# Fitting a helical minibinder to calpastatin

The starting design is a 68-residue minibinder that rests two helices against calpastatin from Pseudomonadota. The target sequence may represent just one domain of that protein. All structures and binding effects here come from computation, not from measurement.

Target: MHDTYNLSRFVEAQRPVFSSVMDELRAGRKTSHWMWFIFPQLEGLGRSGMAARFAISGLAEARAYLQHAVLGPRLEACVTTVLQHHDMSARQIFGSPDDLKFRSCLTLFMTAQPESALYPQALDQFYSGEPDSRTLLLLEG

Starting design: PPMSYEAEEEMRYLRRIREILEPIVERVFEMMYASGDWGKGLSYLEKLDNMQERIMERMEEIEEEEQQ

Predicted structure:
Amino acid sequence: MHDTYNLSRFVEAQRPVFSSVMDELRAGRKTSHWMWFIFPQLEGLGRSGMAARFAISGLAEARAYLQHAVLGPRLEACVTTVLQHHDMSARQIFGSPDDLKFRSCLTLFMTAQPESALYPQALDQFYSGEPDSRTLLLLEG
Amino acid sequence: PPMSYEAEEEMRYLRRIREILEPIVERVFEMMYASGDWGKGLSYLEKLDNMQERIMERMEEIEEEEQQ
Repeated sequence: MHDTYNLSRFVEAQRPVFSSVMDELRAGRKTSHWMWFIFPQLEGLGRSGMAARFAISGLAEARAYLQHAVLGPRLEACVTTVLQHHDMSARQIFGSPDDLKFRSCLTLFMTAQPESALYPQALDQFYSGEPDSRTLLLLEG
Repeated sequence: PPMSYEAEEEMRYLRRIREILEPIVERVFEMMYASGDWGKGLSYLEKLDNMQERIMERMEEIEEEEQQ
């Protein structure tokens, strides 16, 4: 099977840590370093080598990510788990600046899968329904 | 408009550090994968990531300062 976008980079990075990621999200407190490949951002937002390695190139890659048999369900599980913390802010869960990366990720995947209620629900709960304008601007260019 | 001499010197230094950091990030990622110690490896990658972000921020600040 051809991996046009090299999505295996996400699968390989997630494999050794995903259970720890879920433990931290269930606890409502991110304590280890996995934001780049668990809640990826659109290309052009990050400025580092790790940000570049795990950047999503556009809506076609984002859709492929969601349709991936492993990655799609994992992202849904992560966001669903974060949503259980209705009495916490994104800043309390993720810290700064990872809370802004979460907003960016939600905005990207909301745009990629507009029929899903999941990503707008998370934006409503944590960001007053306001998507990340930087992500939207880059997607239009 | 051209940069001042001092701004140009700082930019040269920052570009060289950025060039040095790129292969270090790749090497740490390879070591992490080979050793299986993802906890320490990711912690060091985050530190390197923060350094790269700060270098880029400083380069942008210099460009903005020199255009004013």

The binder's second helix provides most of the interface, running from the target's His33 and Trp36 to a loop bearing Arg47 and Ser48. On the first helix, Phe29 sits against the target's Met50, Arg53 and Phe54, while Glu26 forms a salt bridge with that same Arg53. Each step makes substitutions in the working design, meaning the best design so far, and is judged against it.

## Along the target's Arg47 loop

Step 1 changes Asp49 to Gln, Met56 to Tyr and Glu60 to Leu, all on the second helix. Asp49 hydrogen-bonds to the target's Trp36 and Ser48, Met56 lies against the target's Arg47, and Glu60 forms a salt bridge with that arginine. Per the model, binding moves sharply downward relative to the working design. The variant cannot be placed reliably on the target. Losing two acidic partners may be responsible, but the three effects cannot be separated.

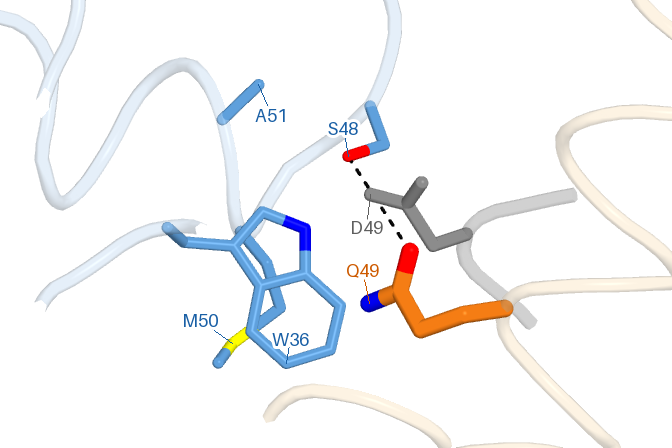
Asp49 to Gln, with the old side chain in gray, the new one in orange, and the target's Trp36, Ser48, Met50 and Ala51 in blue. The close-ups each come from a single predicted structure, whose polar contacts are dashed; some don't hold up in repeat predictions, and the text doesn't count them.

Step 2 changes the binder's Glu53 to Leu. The glutamate hydrogen-bonds to the backbone of the target's Arg47 and rests against Arg47 and Ser48. This substitution is expected to weaken binding. Leucine only grazes Arg47, and its hydrocarbon side chain cannot accept a hydrogen bond, which probably loosens the hold on the loop.

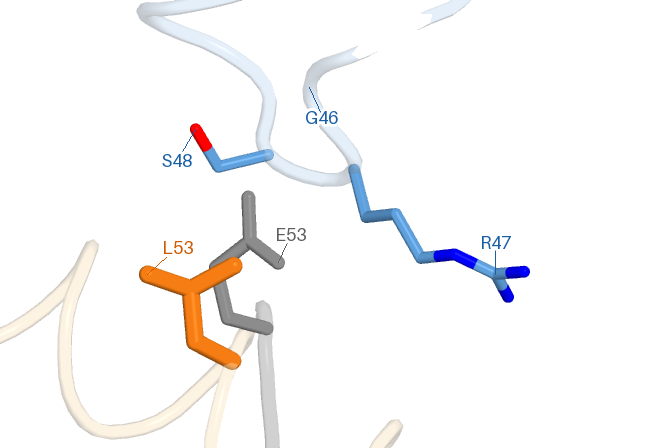
Glu53 to Leu beside the target's Gly46, Arg47 and Ser48.

## Across both binder helices

Step 3 pairs Phe29 to Asp with Glu60 to Lys. Phe29 covers the target's Met50, Arg53 and Phe54, while Glu60 pairs with the target's Arg47. Together, the substitutions greatly weaken predicted binding, and no dependable bound structure emerges. Either could be at fault: one puts a charge against a largely nonpolar patch, and the other brings a positive charge toward an arginine.

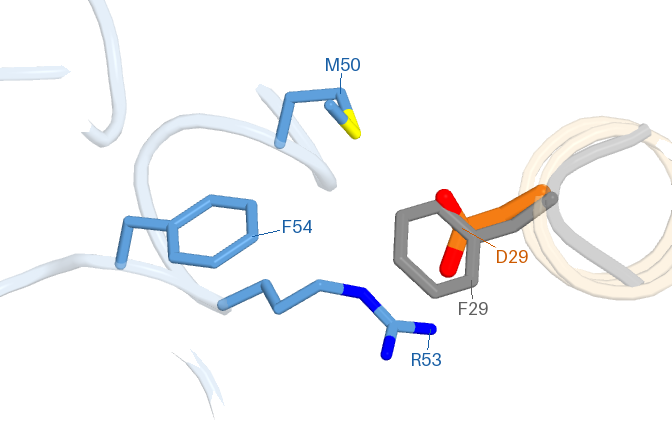
Asp replacing Phe29, overlaid on the earlier design's pose, near the target's Met50, Arg53 and Phe54.

Step 4 changes the binder's Tyr33 to Trp, Leu42 to Met and Glu53 to Arg. Tyr33 brushes the target's Glu12, Leu42 sits against the target's His33 and Phe37, and Glu53 holds the Arg47 loop. The computed effect is strongly unfavorable for binding. The variant's placement is uncertain. Repulsion between the new arginine and the target's Arg47 is plausible, though this step does not isolate it.

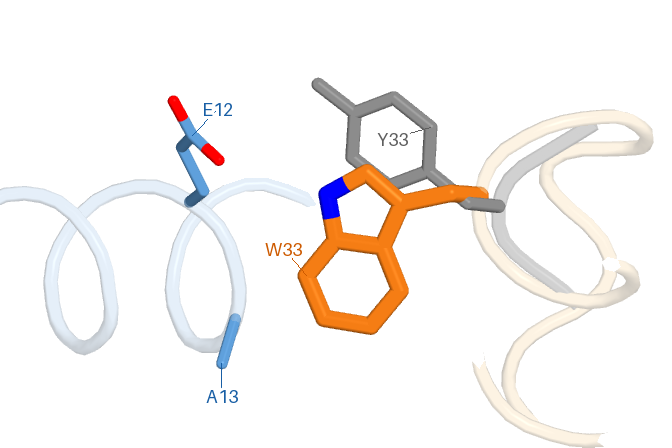
Tyr33 to Trp, overlaid on the earlier design's pose, with the target's Glu12 and Ala13.

## The target's Trp36 and Met50 surfaces

Step 5 changes Glu46 to Tyr on the second helix. The glutamate hydrogen-bonds to the target's His33 and touches both that ring and Trp36. The variant shows improved binding in the model, and Tyr46 joins the working design. Tyrosine keeps both neighbors but gives up the hydrogen bond. Its broad, flat ring likely suits these aromatic side chains better than a carboxylate, which is costly to shield from water.

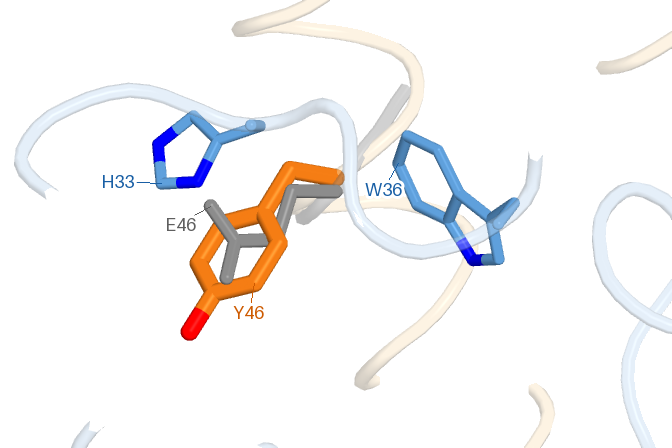
Glu46 to Tyr next to the target's His33 and Trp36.

Step 6 changes the binder's Phe29 to Met, replacing the ring that covers the target's Met50, Arg53 and Phe54. Modelled binding moves neither clearly up nor down, so Phe29 stays. Methionine reaches Met50 and Arg53 but not Phe54. Elsewhere, the binder's Tyr46 and Glu60 lose close packing with the target's Trp36 and Arg47, respectively. A flexible nonpolar chain seems an adequate stand-in for the ring despite these losses.

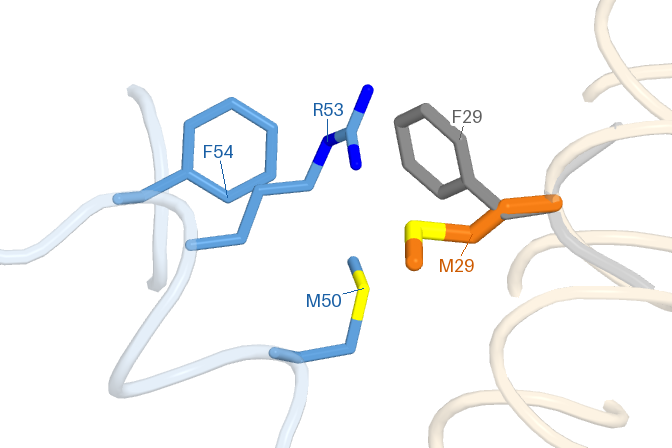
Phe29 to Met with the target's Met50, Arg53 and Phe54.

## The edges of the interface

Step 7 combines Arg18 to Tyr on the first helix with Trp38 to Tyr on the second. Arg18 has no lasting contact with the target, while Trp38 leans on the target's Ala13 and Pro16. The pair is expected to improve binding, and both tyrosines are carried forward.

Tyr18 hydrogen-bonds to the backbone of the target's Arg47, Tyr38 stays against Pro16, and the binder's Val25 now meets the target's Met50. An extra attachment to the loop is an attractive explanation, but either substitution could contribute.

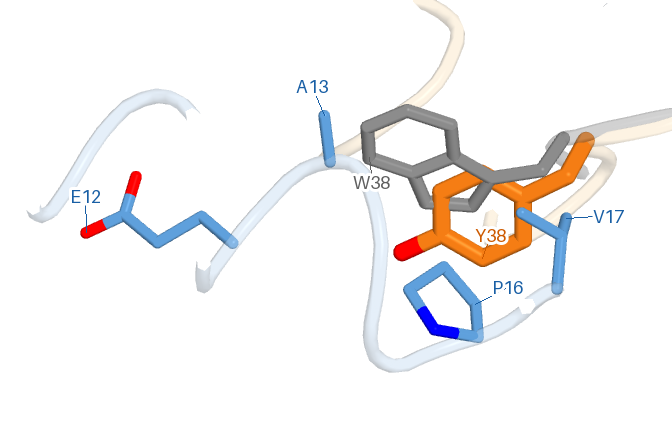
Trp38 to Tyr near the target's Glu12, Ala13, Pro16 and Val17.

Step 8 changes Glu22 to Asp, shortening a first-helix side chain with no regular partner on the target. This leaves predicted binding essentially unchanged, and the working design keeps Glu22. Aspartate just skims the target's Gly49, and the binder's Tyr18 gains contact with the target's Ser48. Keeping the same charge at a peripheral position probably disturbs little.

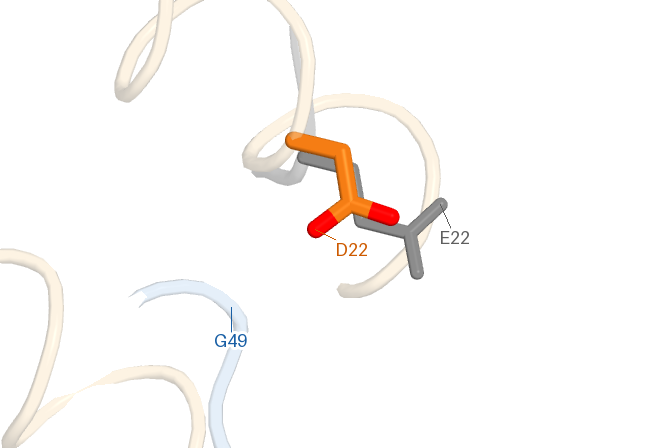
Glu22 to Asp beside the target's Gly49.

## The binder's aromatic side chains

Step 9 changes Tyr46 to Met, removing the ring that lies against the target's His33 and Trp36. The predicted effect is highly unfavorable for binding. Methionine still touches both residues, so the contact partners alone do not explain the drop. A rigid aromatic face may fit those rings in a way that a flexible chain cannot.

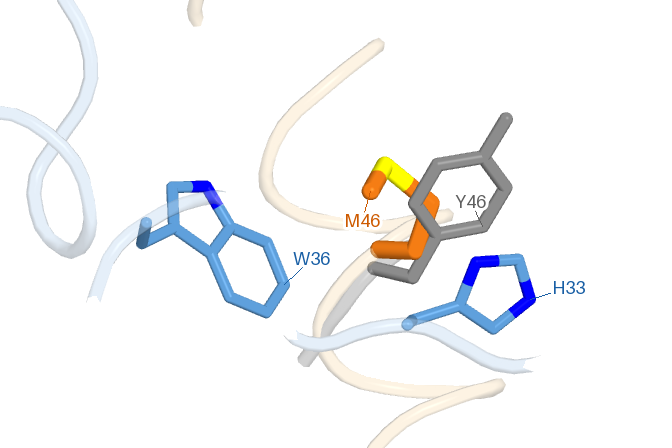
Tyr46 to Met with the target's His33 and Trp36.

Step 10 changes Tyr38 to Phe, taking the hydroxyl off a ring that rests on the target's Pro16. The variant shows about the same computed binding, and Tyr38 remains. Phenylalanine keeps the proline contact, while the binder's Tyr33 settles against the target's Glu12. In this design, the hydroxyl appears to add little.

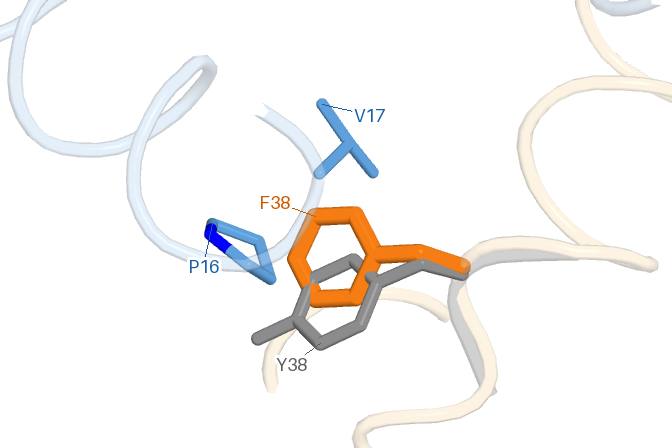
Tyr38 to Phe alongside the target's Pro16 and Val17.

## From the target's Met50 to Arg47

Step 11 changes the binder's Phe29 to Trp, Gln52 to Thr and Glu53 to Leu. Phe29 occupies the target's Met50 patch. Gln52 touches the target's Ser48 and hydrogen-bonds to the backbone of its Gly49, while Glu53 bonds to the target's backbone at Arg47 and Ser48. According to the model, binding falls steeply, with no trustworthy bound arrangement. Leu53 is already unfavorable alone in step 2, and the bulkier tryptophan and shorter threonine may add to the damage.

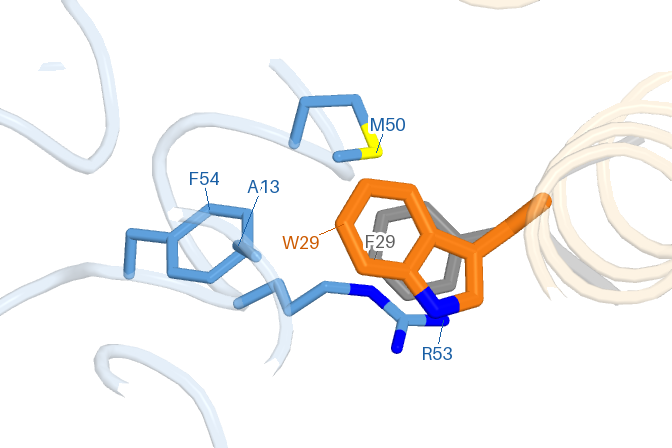
Phe29 to Trp among the target's Ala13, Met50, Arg53 and Phe54.

Step 12 changes Leu45 to Met and Met56 to Phe. These second-helix residues rest on the target's Met50 and Arg47, respectively. The combination is expected to weaken binding substantially.

Both new side chains keep those partners, and Met45 also reaches the target's Trp36. The binder's Tyr33 gains contact with the target's Glu12, and its Asp49 bonds to the backbone of the target's Met50. However, the binder's Leu42 leaves the target's Phe37, and Glu53 loses its bond to the Arg47 backbone. The new shapes may shift the helix, trading valuable contacts for less useful ones.

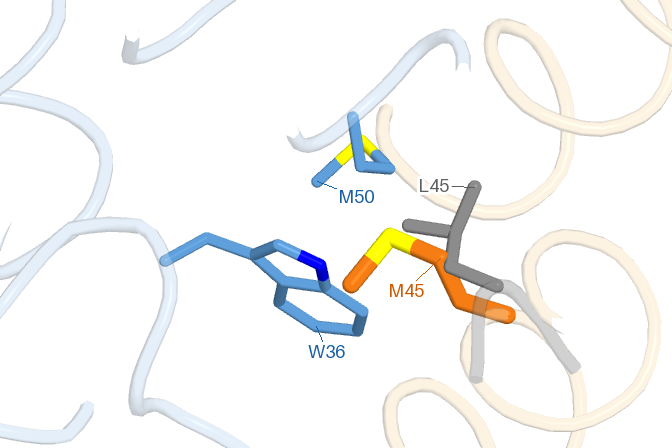
Leu45 to Met near the target's Trp36 and Met50.

## Around the target's His33

Step 13 changes the binder's Ser43 to Val, at a position that only brushes the target's His33. The substitution leaves modelled binding about where it is and is not adopted. Valine makes the same glancing contact, which suggests that this position contributes little. Elsewhere, the binder's Tyr33 gains the target's Glu12 as a neighbor, and Tyr46 loses the target's Trp36.

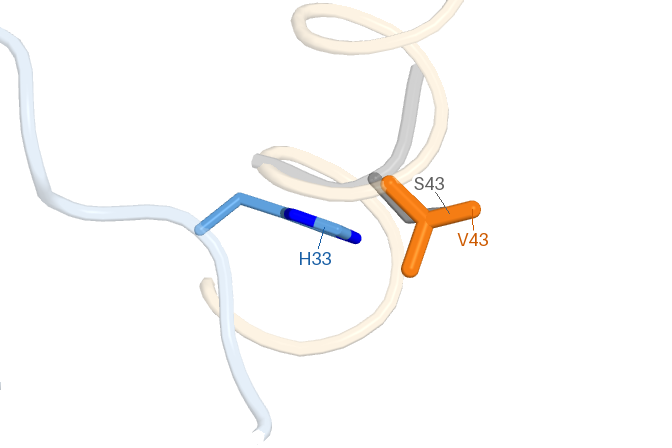
Ser43 to Val beside the target's His33.

Step 14 changes the binder's Leu42 to Ala, Tyr46 to Asn and Asp49 to Asn. Leu42 touches the target's Phe37, Tyr46 covers the target's His33 and Trp36, and Asp49 hydrogen-bonds to the target's Trp36 and Ser48. The computed effect on binding is severely unfavorable, and the model finds no convincing placement. Shrinking two packing residues and neutralizing an acid probably strips too much from one face of the helix.

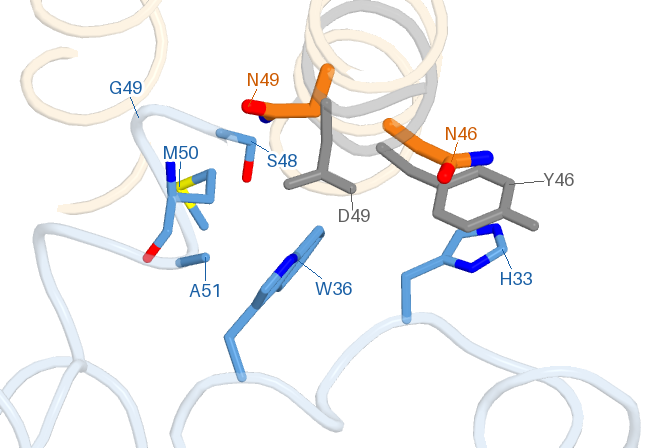
Asp49 to Asn and Tyr46 to Asn, overlaid on the earlier design's pose, with target residues including His33, Trp36, Ser48 and Met50.

## The nonpolar patches at the target's Phe54 and Phe37

Step 15 changes the binder's Phe29 to Gln and Met56 to Glu. Phe29 spans the target's Met50, Arg53 and Phe54, and Met56 lies along the target's Arg47. The variant shows much reduced binding in the prediction.

Gln29 touches and hydrogen-bonds to Arg53 but lets go of Met50 and Phe54. Glu56 stays against Arg47 without forming a salt bridge, and the binder's Asp49 gains a bond to the Met50 backbone. The added hydrogen bonds apparently fail to repay the loss of nonpolar surface at one or both positions.

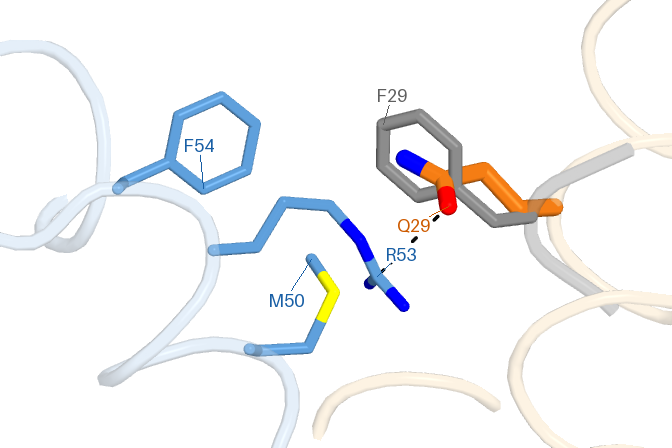
Phe29 to Gln facing the target's Met50, Arg53 and Phe54.

Step 16 changes the binder's Leu42 to Gln and Asp49 to Gly. The leucine meets the target's Phe37, and the aspartate bonds to the target's Trp36 and Ser48. Modelled binding drops far below that of the working design, and the bound geometry is unresolved. Glutamine is a more polar partner for Phe37, while glycine removes the side-chain hydrogen bonds and tends to destabilize helices. Both could matter.

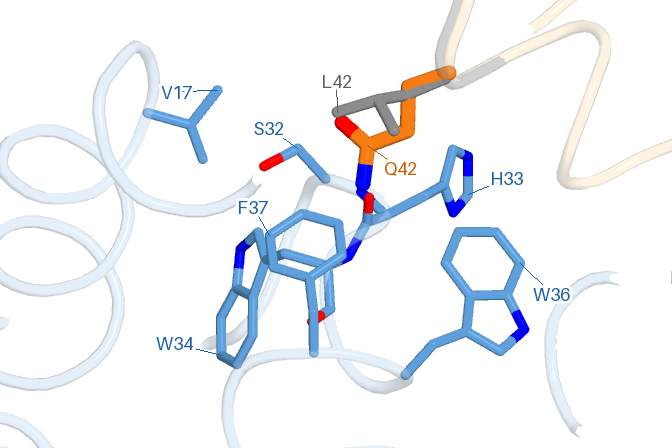
Leu42 to Gln, overlaid on the earlier design's pose, with target residues including Val17, His33, Trp36 and Phe37.

Step 17 changes the binder's Glu22 to Asp, Phe29 to Met and Met59 to Ile. Of the old residues, only Phe29 consistently touches the target, at Met50, Arg53 and Phe54. The set is expected to improve binding, and all three enter the working design.

Met29 keeps the ring's partners, Asp22 grazes the target's Gly49, and Ile59 has no persistent contact. Farther away, the binder's Tyr38 gains a hydrogen bond to the backbone of the target's Glu12 and touches its Ala13. Asp22 and Met29 are each neutral alone in earlier steps, and Ile59 is not tested alone. A small change in how the helices sit may be responsible, but no single substitution can take the credit.

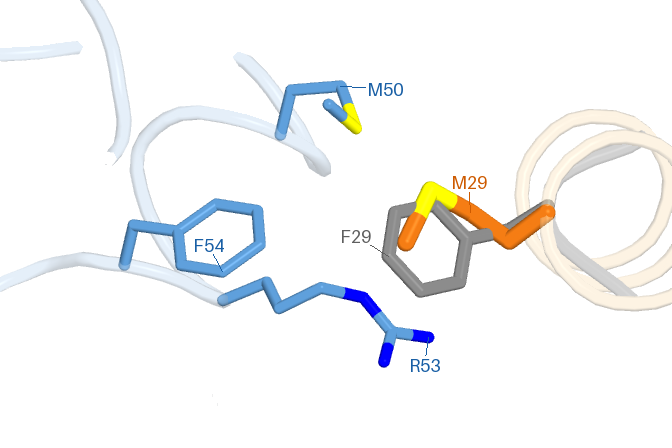
Phe29 to Met against the target's Met50, Arg53 and Phe54.

Step 18 changes the binder's Leu42 to Gly, deleting a side chain that now contacts the target's His33 and Phe37. This greatly weakens predicted binding, so Leu42 stays. Glycine scarcely reaches His33. The binder's Tyr38 loses the target's Glu12 and Ala13, and Tyr18 no longer nestles against the target's Arg47, although Asp49 gains packing and a backbone hydrogen bond with the target's Met50. Such widespread changes suggest that leucine helps seat the whole binder, through its bulk, its preference for helices, or both.

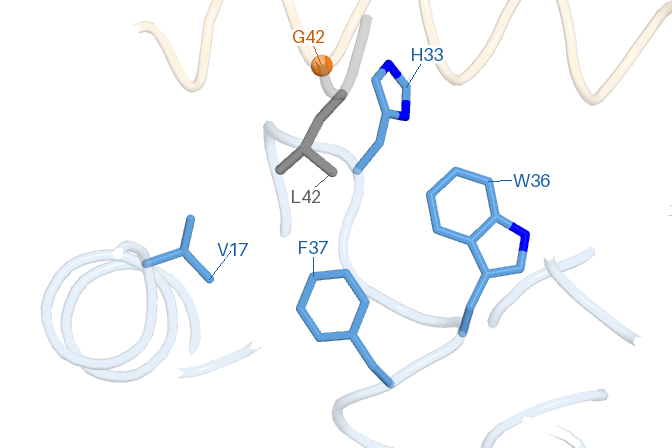
Leu42 to Gly with the target's Val17, His33, Trp36 and Phe37.

## The whole interface

The best design overall carries Arg18 to Tyr, Glu22 to Asp, Phe29 to Met, Trp38 to Tyr, Glu46 to Tyr and Met59 to Ile. It is predicted to bind far better than the starting design, and its interface is modelled with confidence.

Final design: PPMSYEAEEEMRYLRRIYEILDPIVERVMEMMYASGDYGKGLSYLYKLDNMQERIMERIEEIEEEEQQ

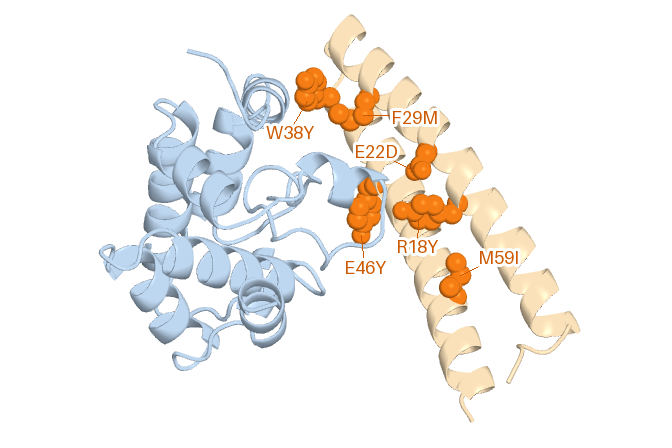
The final complex, with the target in pale blue, the binder in pale orange, and side chains that differ from the start as orange spheres.

The predictions favor a binder with well-fitted nonpolar side chains: tyrosine at position 46 against the target's His33 and Trp36, leucine at 42 against His33 and Phe37, and tyrosine or phenylalanine at 38 against Pro16. The target's Met50 and Phe54 patch accepts methionine or phenylalanine at binder position 29, with the binder's Val25 and Leu45 also resting on Met50.

Along the target's Arg47 loop, the predictions favor hydrogen-bonding partners and negative charge. The binder's Tyr18, Gln52 and Glu53 engage the target's backbone, and Asp49 links the target's Trp36 and Ser48. The binder's Glu53, Glu57 and Glu60 form salt bridges with Arg47 while Met56 lies alongside it, and Glu26 pairs with the target's Arg53.

Binder positions 22 and 43 tolerate the small changes tried. The clearest things to avoid are glycine at 42, methionine at 46 and leucine at 53, each of which lowers predicted binding alone. With less certainty, because the evidence comes from combined substitutions, the predictions also argue against a polar residue at 29, replacing Asp49, or placing positive charge near the target's Arg47.